Target, an HTH MarR-type domain-containing protein from Bacteroidota: MDKLCKIRDIQRAVNQFEQSFDKEYGISLNEGMALCSLLKQGCLSSGEIGELLGLTSSNNSKIMRSVESKGLVERVMGTKDRRQMYFSLTPEGKELISAITCEQVEISPLLQKLLE

Starting binder, a nanobody: EVQLVESGGGLVQAGGSLRLSCAASGFTLKNYRMYWYRQAPGKQRVVVASIDPDGRAIYSNSVKGRFTISRDNAKNTVYLQMNSLKPEDTAVYYCARFRKSGSPPRLHWGQGTQVTVSS

This is the structural model for those sequences.
């Protein structure tokens, strides 16, 4: 019972962090992680992004459509496999993700201890 | 239109102090977390400090204990008090906020103010 209560508290803390992140930056945490992966790698297929984030294909597709509709990524022709859809950051996406620092988002005391 | 104007930069010797100001217009400061970023020559812009609407501040490790961010909502102005300045603090300092609504999400930046710390 004590472990289940601690798990619930962690889930609530993560949900609150995600809500604060979205409120501050106008993107979800998963959207931010996708942009961060593109910043580091330059260009990635939809499948590569999903693998890096540990997302289902369906959830990854929703995230990539969302960041594309927000003007933060663009589709590009892949050099490795032209049958795959590849993405790269737009100038706007690069500016946004480069400015975001997770340490500047409010983190509950519970999450702070876990991240130490 | 949203406008952020930084001022108060200059040349100062190491160990000295400067106070930067950021005058905001076109929006109500009280509703936003406000940021100071800096960009050293040849480097990316990085966050230095931020302050939320309630006055709670967050600092990068490189400036914690030396810099103090504050806000005056009545004057629509944000401040950065920089003490114990080091040559590595030399940069263009920018005031910024994130756009909370609409699409696409964006930062709004000021033009920046130069801070030069000589040894």
């Amino acid at each position: 019972m004590d472990k289940l209560c601690k798990i619930r508290d962690i889930q609530r803390a993560v949900n609150q962090f995600e809500q604060s992140f979205d409120k501050e930056y106008g993107i979800s945490l998963n959207e931010g992680m996708a942009l961060c992966s593109l910043l580091k790698q330059g260009c990635l297929s939809s499948g590569e992004i999903g693998e890096l984030l540990g997302l289902t294909s369906s959830n990854n597709s929703k995230i990539m459509r969302s960041v594309e509709s927000k003007g933060l990524v663009e589709r590009v022709m892949g050099t490795k496999d032209r049958r795959q859809m590849y993405f790269s950051l737009t100038p706007e996406g690069k500016e946004l993700i480069s400015a975001i620092t997770c340490e500047q988002v409010e983190i509950s005391p519970l999450l702070q201890k876990l991240l130490e | 239109e949203v406008q952020l104007v930084e001022s108060g930069g200059g040349l100062v010797q190491a160990g000295g102090s400067l106070r930067l100001s950021c005058a905001a217009s076109g929006f109500t400061l009280k509703n936003y977390r406000m940021y100071w970023y800096r960009q050293a020559p040849g480097k990316q812009r990085v966050v230095v400090a931020s302050i939320d609407p309630d006055g709670r501040a967050i600092y990068s490790n490189s400036v914690k204990g030396r810099f103090t961010i504050s806000r005056d909502n009545a004057k629509n102005t944000v401040y950065l008090q920089m003490n114990s300045l080091k040559p590595e603090d030399t940069a263009v300092y920018y005031c910024a906020r994130f756009r909370k609504s609409g699409s696409p999400p964006r930062l709004h930046w000021g033009q920046g103010t130069q801070v030069t710390v000589s040894s």

The site joins three stretches of the target: Asp22 to Gly26, Ser69 to Leu72, and a helix and loop running from Glu92 to Glu106. Glutamates surround a nonpolar patch formed by Tyr25, Leu72, Leu96 and Ala99. Numbering is sequential along each chain. All structures and binding changes here are computed by a model that evaluates predicted interfaces, and none is measured.

At the outset, the nanobody's CDR3 covers the patch with Phe98, Pro105 and Leu107. In CDR1, Tyr35 hydrogen-bonds to target Glu24 and Arg33 pairs with target Glu106, while framework Tyr37 and Trp109 hydrogen-bond to the helix.

The first mutant, Ile58Asp in CDR2, is predicted to weaken binding. Isoleucine rests against target Gln104, and with aspartate the model finds no reliable pose. Trading that packing for a negative charge near an acidic loop may be costly in this setting.

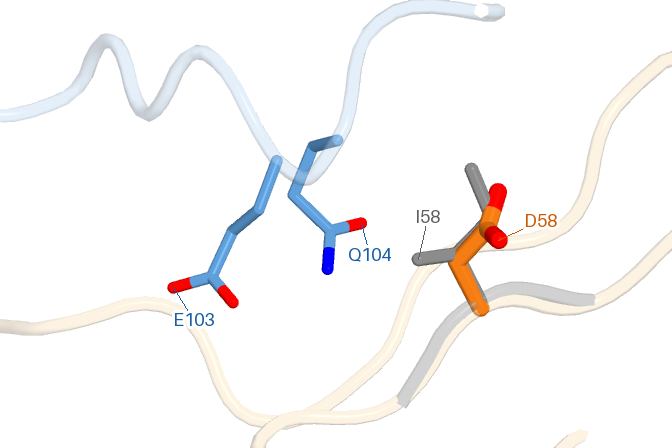
Ile58Asp overlaid on the earlier pose by target Glu103 and Gln104, with the old side chain gray, the new one orange and target residues blue. In every panel, a dashed line is a polar contact in that particular model; the text follows the consensus of the predictions, so the two can differ.

Pro105Val, in CDR3, ranks lower than the start. Proline touches target Gly26, Lys70, Leu72 and Leu96. Valine keeps only Lys70, adding a hydrogen bond between the two backbones. The nanobody shifts, and its Tyr35 loses packing against target Glu24 and Gln104. New polar contacts elsewhere apparently fail to repay these losses.

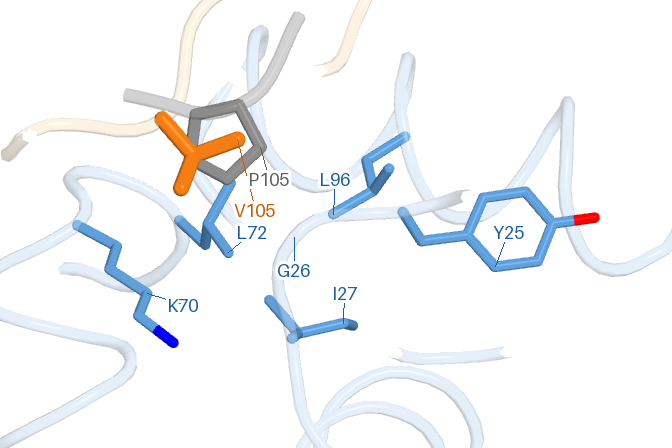
Pro105Val among target Gly26, Lys70, Leu72 and Leu96.

With Tyr35Lys, in CDR1, predicted binding is greatly reduced. Tyrosine both hydrogen-bonds to target Glu24 and lies against Glu24 and Gln104, whereas the mutant has no dependable placement. Lysine might seem a natural partner for glutamate, but a flexible charged chain probably cannot replace the ring's broad surface.

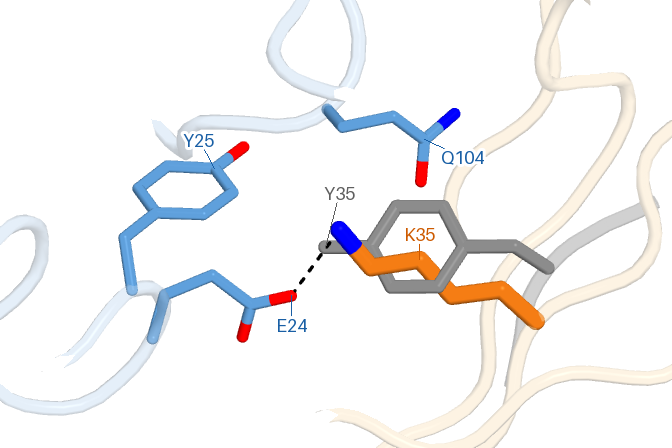
Tyr35Lys beside target Glu24, Tyr25 and Gln104.

Pro105Asp ranks far lower than the starting design. The complex is too uncertain to assign new contacts, but proline's neighbors suggest a reason: a carboxylate beside target Leu72 and Leu96 would give up water and receive little in return.

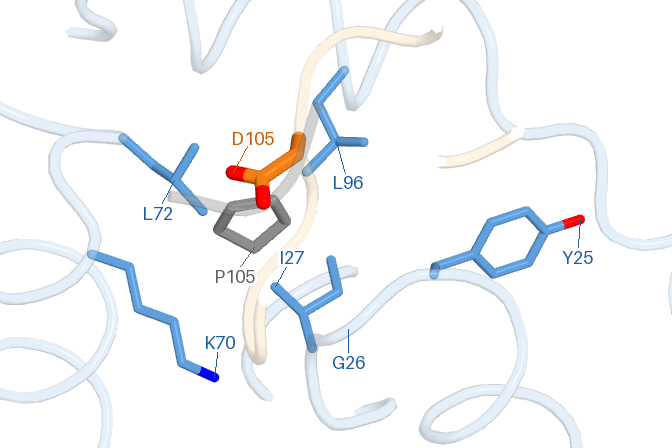
Pro105Asp overlaid on the earlier pose near target Lys70, Leu72 and Leu96.

Arg33Tyr, Asp52Tyr, Ile58Tyr and Ser103Tyr together are predicted to weaken binding sharply. Replacing binder Asp52 removes a like charge near target Glu106, but replacing Arg33 removes a salt bridge to that same residue. No clear pose emerges, so the cost of the lost bridge cannot be separated from that of fitting four rings into the loops.

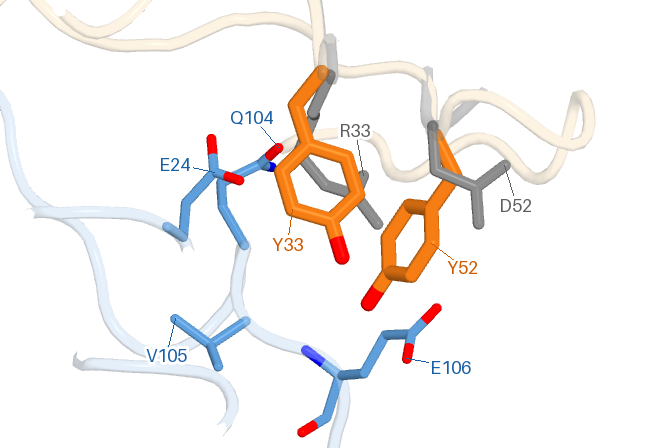
Arg33Tyr and Asp52Tyr overlaid on the earlier pose near target Glu24, Gln104 and Glu106.

Ser103Asn leaves predicted binding essentially unchanged. This CDR3 serine only grazes target Ser69 and Lys70. Asparagine settles against Lys70, while binder Tyr35 loses its packing with target Gln104, and the two effects may cancel. The starting design remains the running best.

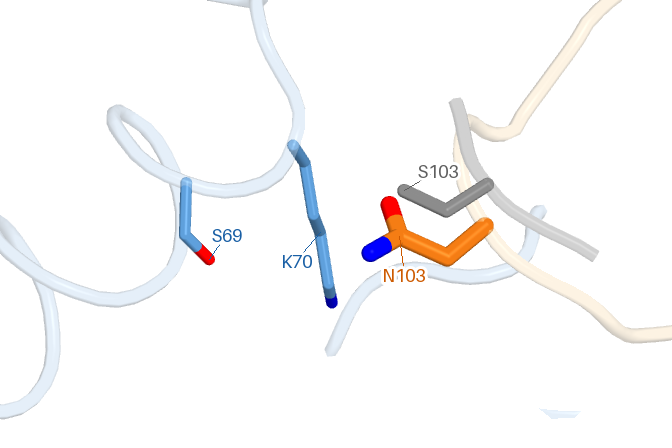
Ser103Asn beside target Ser69 and Lys70.

Leu107Phe, in CDR3, is predicted to strengthen binding. Leucine reaches only target Ala99, whereas phenylalanine spans Leu96 and Ala99, plausibly burying more of the helix's nonpolar face. Elsewhere, binder Arg33 gains a salt bridge to target Glu24, and binder Lys100 and Ser103 hydrogen-bond to the target backbone at Lys23 and Ser69. Binder Asp52 no longer sits near target Glu106, although some packing by binder Tyr35 and Phe98 is lost. The benefit may therefore be spread across the interface. This mutant becomes the running best.

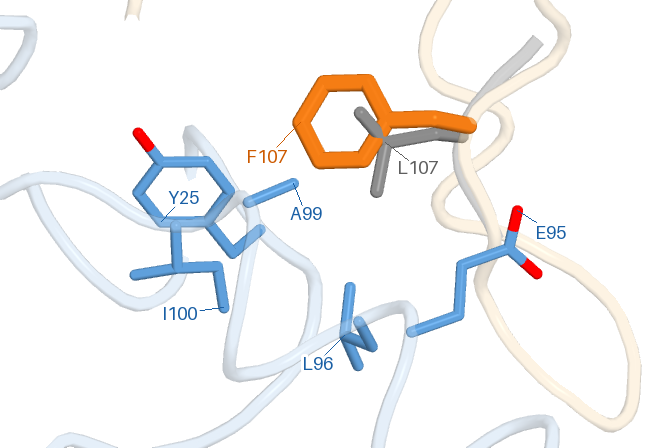
Leu107Phe with target Tyr25, Glu95, Leu96 and Ala99.

Adding Tyr35Ile, Ser50Asp, Ser103Gly and Pro104Ser gives a mutant that ranks far lower. In the running best, Tyr35 and Ser50 hydrogen-bond to target Glu24 and Gln104, Ser103 bonds to the backbone of target Ser69 and Lys70, and Pro104 meets target Leu72 and Glu92. The mutant cannot be placed reliably, perhaps because it disturbs several anchors while making CDR3 more flexible.

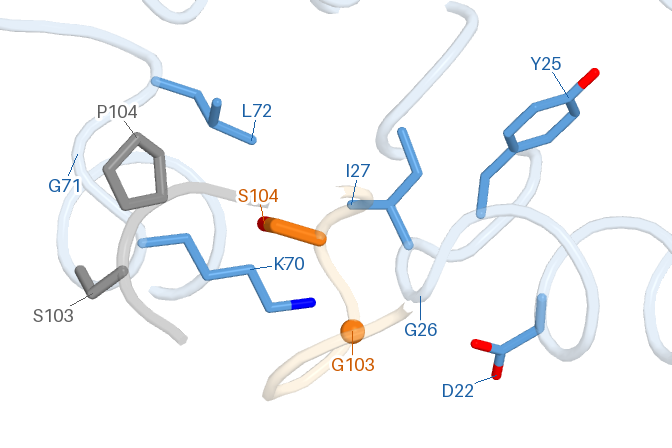
Pro104Ser and Ser103Gly overlaid on the earlier pose near target Lys70, Gly71 and Leu72.

Predicted binding is also much reduced by Arg56Asn, Ser103His and Pro104Asp. Binder Arg56, in CDR2, has no lasting partner here, but its removal and the new aspartate both make the nanobody more negative against an acidic site. The aspartate also replaces a proline that touches target Glu92. Repulsion is plausible, though there is no trustworthy pose to confirm it.

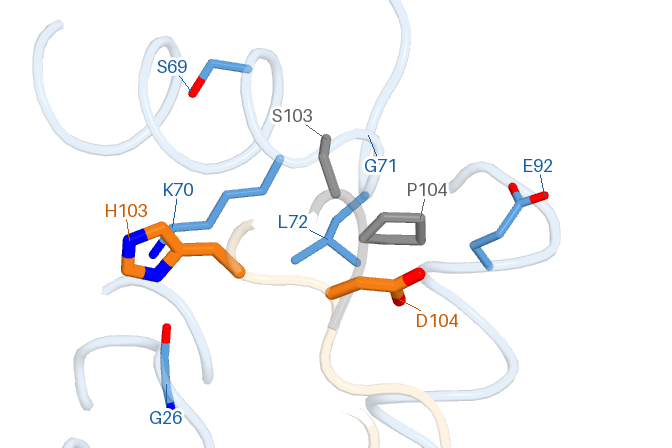
Pro104Asp and Ser103His overlaid on the earlier pose near target Ser69, Lys70, Leu72 and Glu92.

The mutant bearing Ile58Ser, Phe98Val, Pro104Tyr and Pro105Tyr ranks far below the running best. Binder Phe98 lies against target Glu24, Tyr25 and Leu96, and valine may be too short to fill its place. Two tyrosines also replace the compact prolines beside target Leu72. Their fit is unknown, since the model settles on no arrangement.

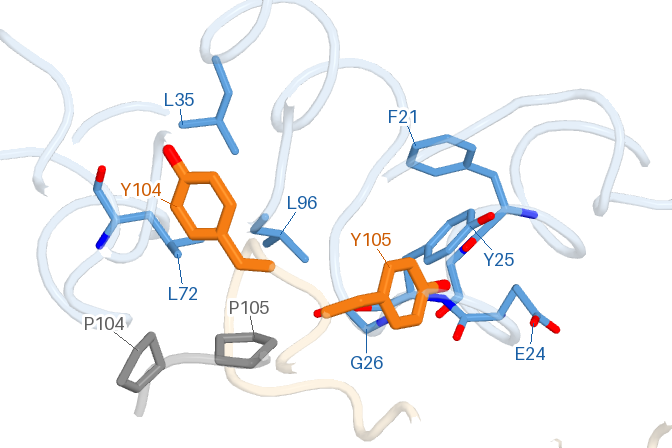
Pro105Tyr and Pro104Tyr overlaid on the earlier pose near target Tyr25, Leu72 and Leu96.

With Ile58Ser, Phe98Leu and Pro105Val, predicted binding is improved, and all three enter the running best. Leu98 preserves the nonpolar contact with target Tyr25 and Leu96. Val105 exchanges proline's contact with target Leu72 for packing and a backbone hydrogen bond at Lys70, and Ser58 meets target Cys102 and Glu103 instead of Gln104.

The nanobody also repositions: its Arg33 gains a salt bridge to target Glu103, and its Tyr35 gives up the hydrogen bond to target Glu24 while coming to rest on Ala99. No single substitution can take the credit. Pro105Val ranks lower on its own in the starting design, so a substitution's solitary result need not foretell how a combination fares.

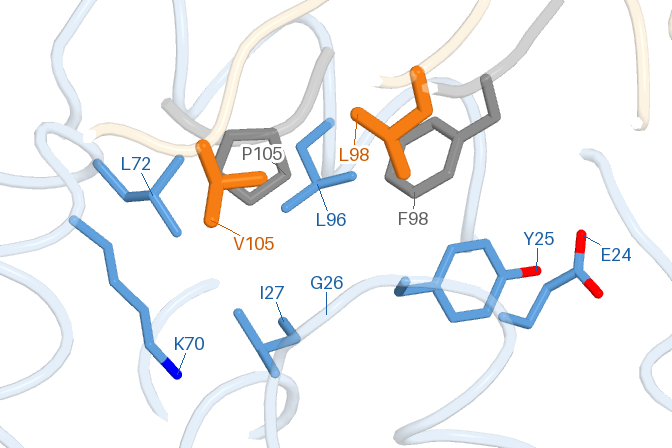
Pro105Val and Phe98Leu with target Tyr25, Lys70, Leu72 and Leu96.

The next mutant combines Ser58Asp, Arg99Glu, Ser103Asn and Pro104Leu, and it ranks higher. Asp58 lies along target Glu103 and Gln104 and hydrogen-bonds to the latter's backbone. Asn103 retains serine's bond to the backbone of target Ser69 and adds one to its side chain. Leu104 packs against target Lys70, which proline only brushed. Binder position 99 has no persistent contact before or after, and binder Lys100 loses its hold on target Lys23 and Glu24.

All four substitutions are carried forward. Aspartate at 58 is unfavorable in the starting design and asparagine at 103 is neutral, so the shifted pose may offer them better geometry, although their separate contributions are unknown.

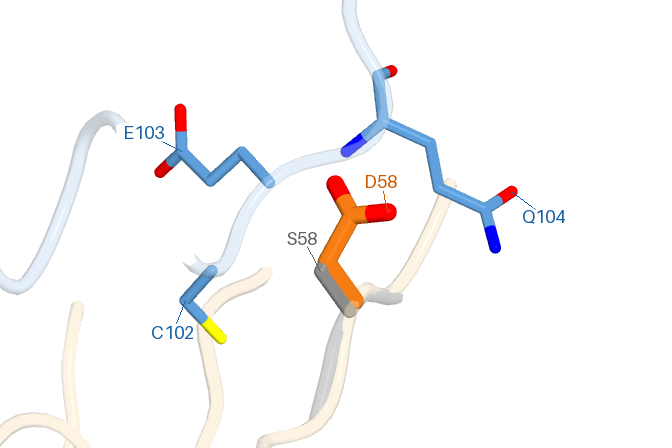
Ser58Asp beside target Cys102, Glu103 and Gln104.

On this background, Ser50Arg, Leu98Met, Val105Tyr and Phe107Lys are predicted to weaken binding severely. Binder Ser50 now hydrogen-bonds to target Glu103, and Val105 nestles among target Gly26, Lys70 and Leu72, so much larger residues may crowd both places. The Phe107 ring, now against target Glu95, is also removed. Despite two added positive charges, no credible complex results.

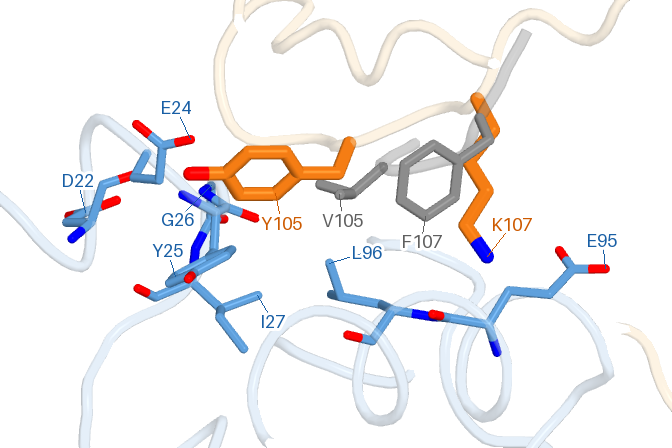
Val105Tyr and Phe107Lys overlaid on the earlier pose near target Tyr25, Gly26, Glu95 and Leu96.

A mutant with Ser50Tyr, Arg56Tyr, Lys100His and Val105Lys ranks far lower. It sacrifices the salt bridge that binder Arg56 now makes with target Glu106, alters a contact with target Gly26, and puts a charge where valine meets target Leu72. Any of these could matter, as could bulk at binder position 50, but the new geometry is unresolved.

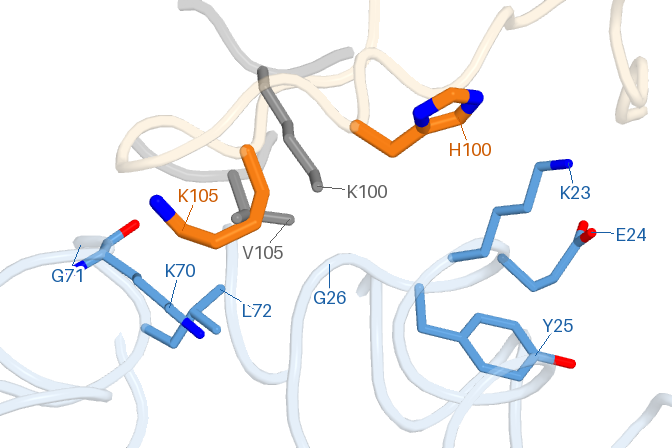
Val105Lys and Lys100His overlaid on the earlier pose near target Gly26, Lys70 and Leu72.

Tyr35Gln, Asp58Asn and Leu98Asn greatly reduce predicted binding. In the running best, Tyr35 covers target Ala99 and hydrogen-bonds to Glu103, while Leu98 rests on target Tyr25 and Leu96. Amides can form hydrogen bonds but are poor covers for nonpolar surface, which may explain why the mutant lacks a convincing pose.

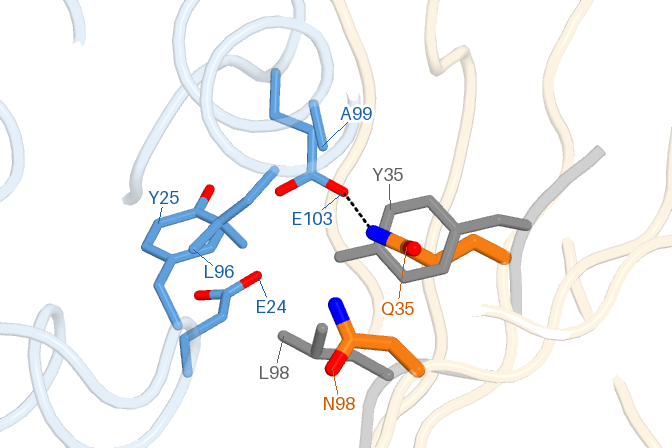
Tyr35Gln and Leu98Asn with target Tyr25, Leu96, Ala99 and Glu103.

After Lys30Ser, Asp58Ser and Glu99Leu, the design ranks about level with the running best, which is retained. Binder positions 30 and 99 make no sustained contact in either form. Ser58 still touches target Glu103 but lacks aspartate's bond to the Gln104 backbone, suggesting that this bond is dispensable.

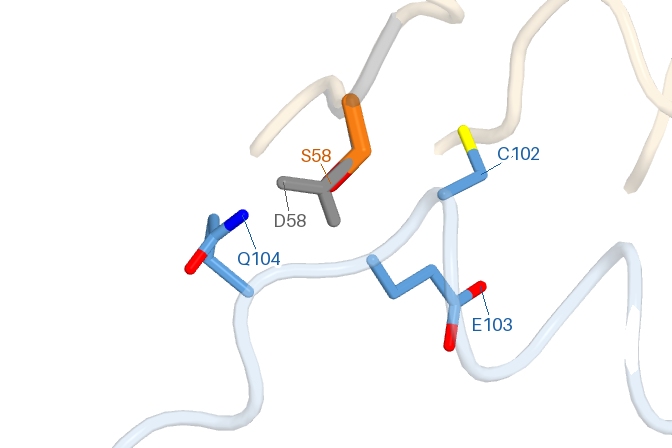
Asp58Ser beside target Cys102, Glu103 and Gln104.

The combination of Ser50His, Val105Phe and Phe107Lys is predicted to weaken binding greatly. Again, small residues facing target Glu103 and Lys70 grow larger, and lysine replaces the ring against target Glu95. With no reliable structure, crowding and lost packing remain inferences.

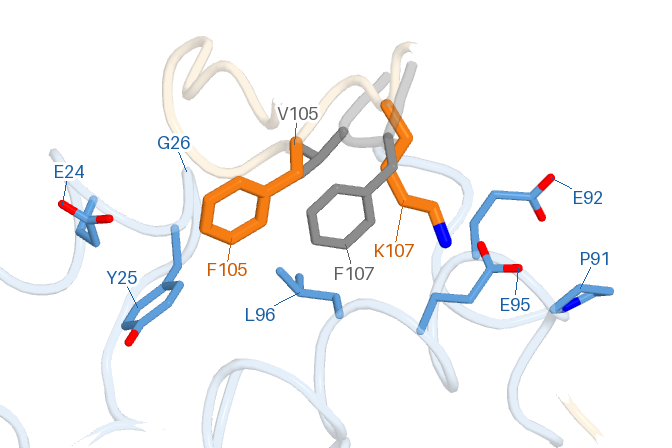
Val105Phe and Phe107Lys overlaid on the earlier pose near target Tyr25, Glu92, Glu95 and Leu96.

Arg56Phe, Asp58Leu, Arg106Phe and Phe107Arg yield a mutant that ranks far lower. Its nonpolar CDR2 side chains can make neither the salt bridge to target Glu106 nor the hydrogen bond to Gln104. In CDR3, a ring appears where Arg106 only skims target Glu92 and disappears where it covers target Glu95. The pose is undetermined, but the nonpolar surface seems to have moved to less useful places.

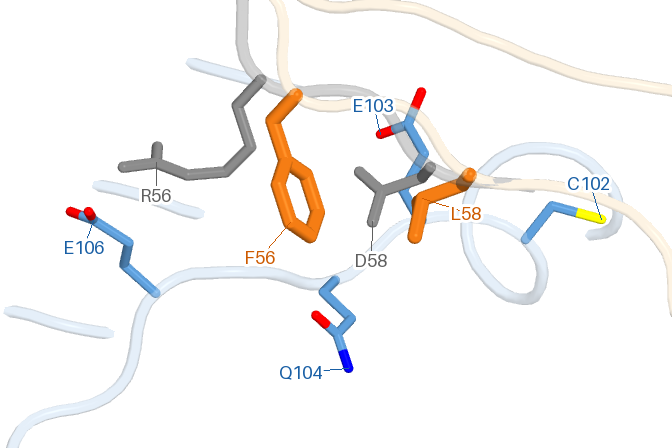
Asp58Leu and Arg56Phe overlaid on the earlier pose near target Glu103, Gln104 and Glu106.

Predicted binding is sharply reduced with Lys30Ser, Ser101Arg and Asn103Arg. Binder positions 30 and 101 have no regular partner before or after. Arg103, however, loses asparagine's hydrogen bonds to target Ser69 and scarcely reaches Ser69 or Lys70, whose positive charge may repel it. Framework Gln44 and Arg45 also lose their contacts with target Lys94 and Glu95. Since Lys30Ser occurs in a neutral mutant too, the new arginines are the likelier cause.

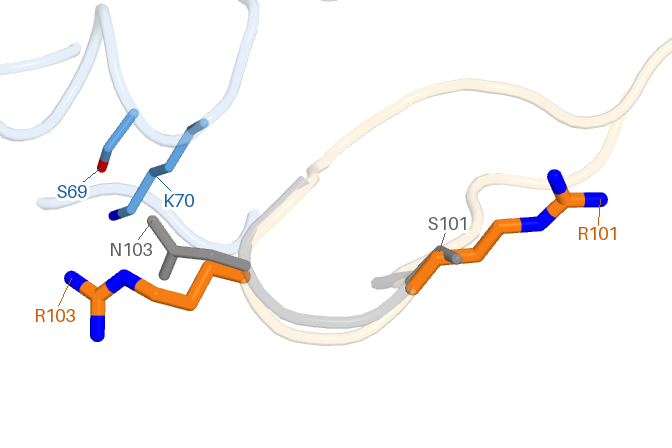
Asn103Arg and Ser101Arg beside target Ser69 and Lys70.

The best design overall carries Ile58Asp, Phe98Leu, Arg99Glu, Ser103Asn, Pro104Leu, Pro105Val and Leu107Phe. It ranks far higher than the start, and its interface is predicted with moderate confidence.

Its sequence is: EVQLVESGGGLVQAGGSLRLSCAASGFTLKNYRMYWYRQAPGKQRVVVASIDPDGRADYSNSVKGRFTISRDNAKNTVYLQMNSLKPEDTAVYYCARLEKSGNLVRFHWGQGTQVTVSS

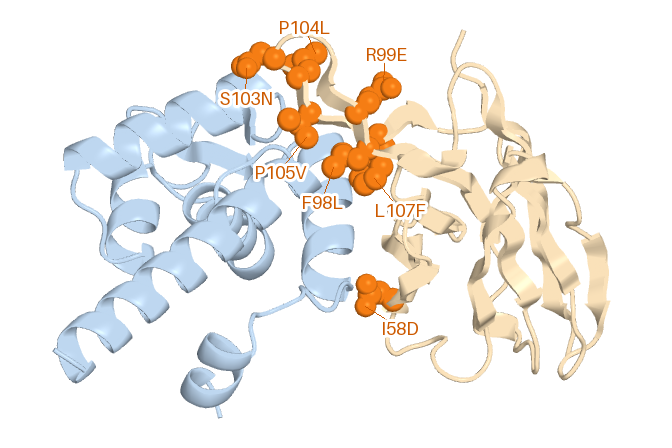
The final complex, with the target pale blue, the binder pale orange and side chains that differ from the start as orange spheres.

Against this target, the predictions favor a fitted nonpolar center in CDR3: leucine at binder position 98 on target Tyr25 and Leu96, phenylalanine at 107 along the helix bearing target Glu95, and a compact residue at 105 near target Lys70 and Leu72. Whether proline or valine serves at 105 appears to depend on the accompanying substitutions. Binder Tyr35 supplies both a ring and a hydrogen bond, and every mutant that replaces it ranks far lower.

Around this center, the favored design offers well-placed polar partners. Its Arg33, Arg45 and Arg56 pair with target Glu24 and Glu103, Glu95, and Glu106, respectively. A small serine at binder position 50 bonds to target Glu103, asparagine at binder position 103 engages target Ser69, and framework Tyr37, Val47 and Trp109 lie along the helix. In the final pose, binder position 58 appears to accept aspartate or serine, and positions 30 and 99 seem tolerant.

The predictions discourage charge at binder position 105 and, on evidence from combined substitutions only, large rings at 105, bulk at 50, short or polar residues at 98, and positive charge at 103 or 107. Although the site is acidic, adding basic residues is not enough: the higher-ranking designs form their salt bridges while keeping the nonpolar center covered.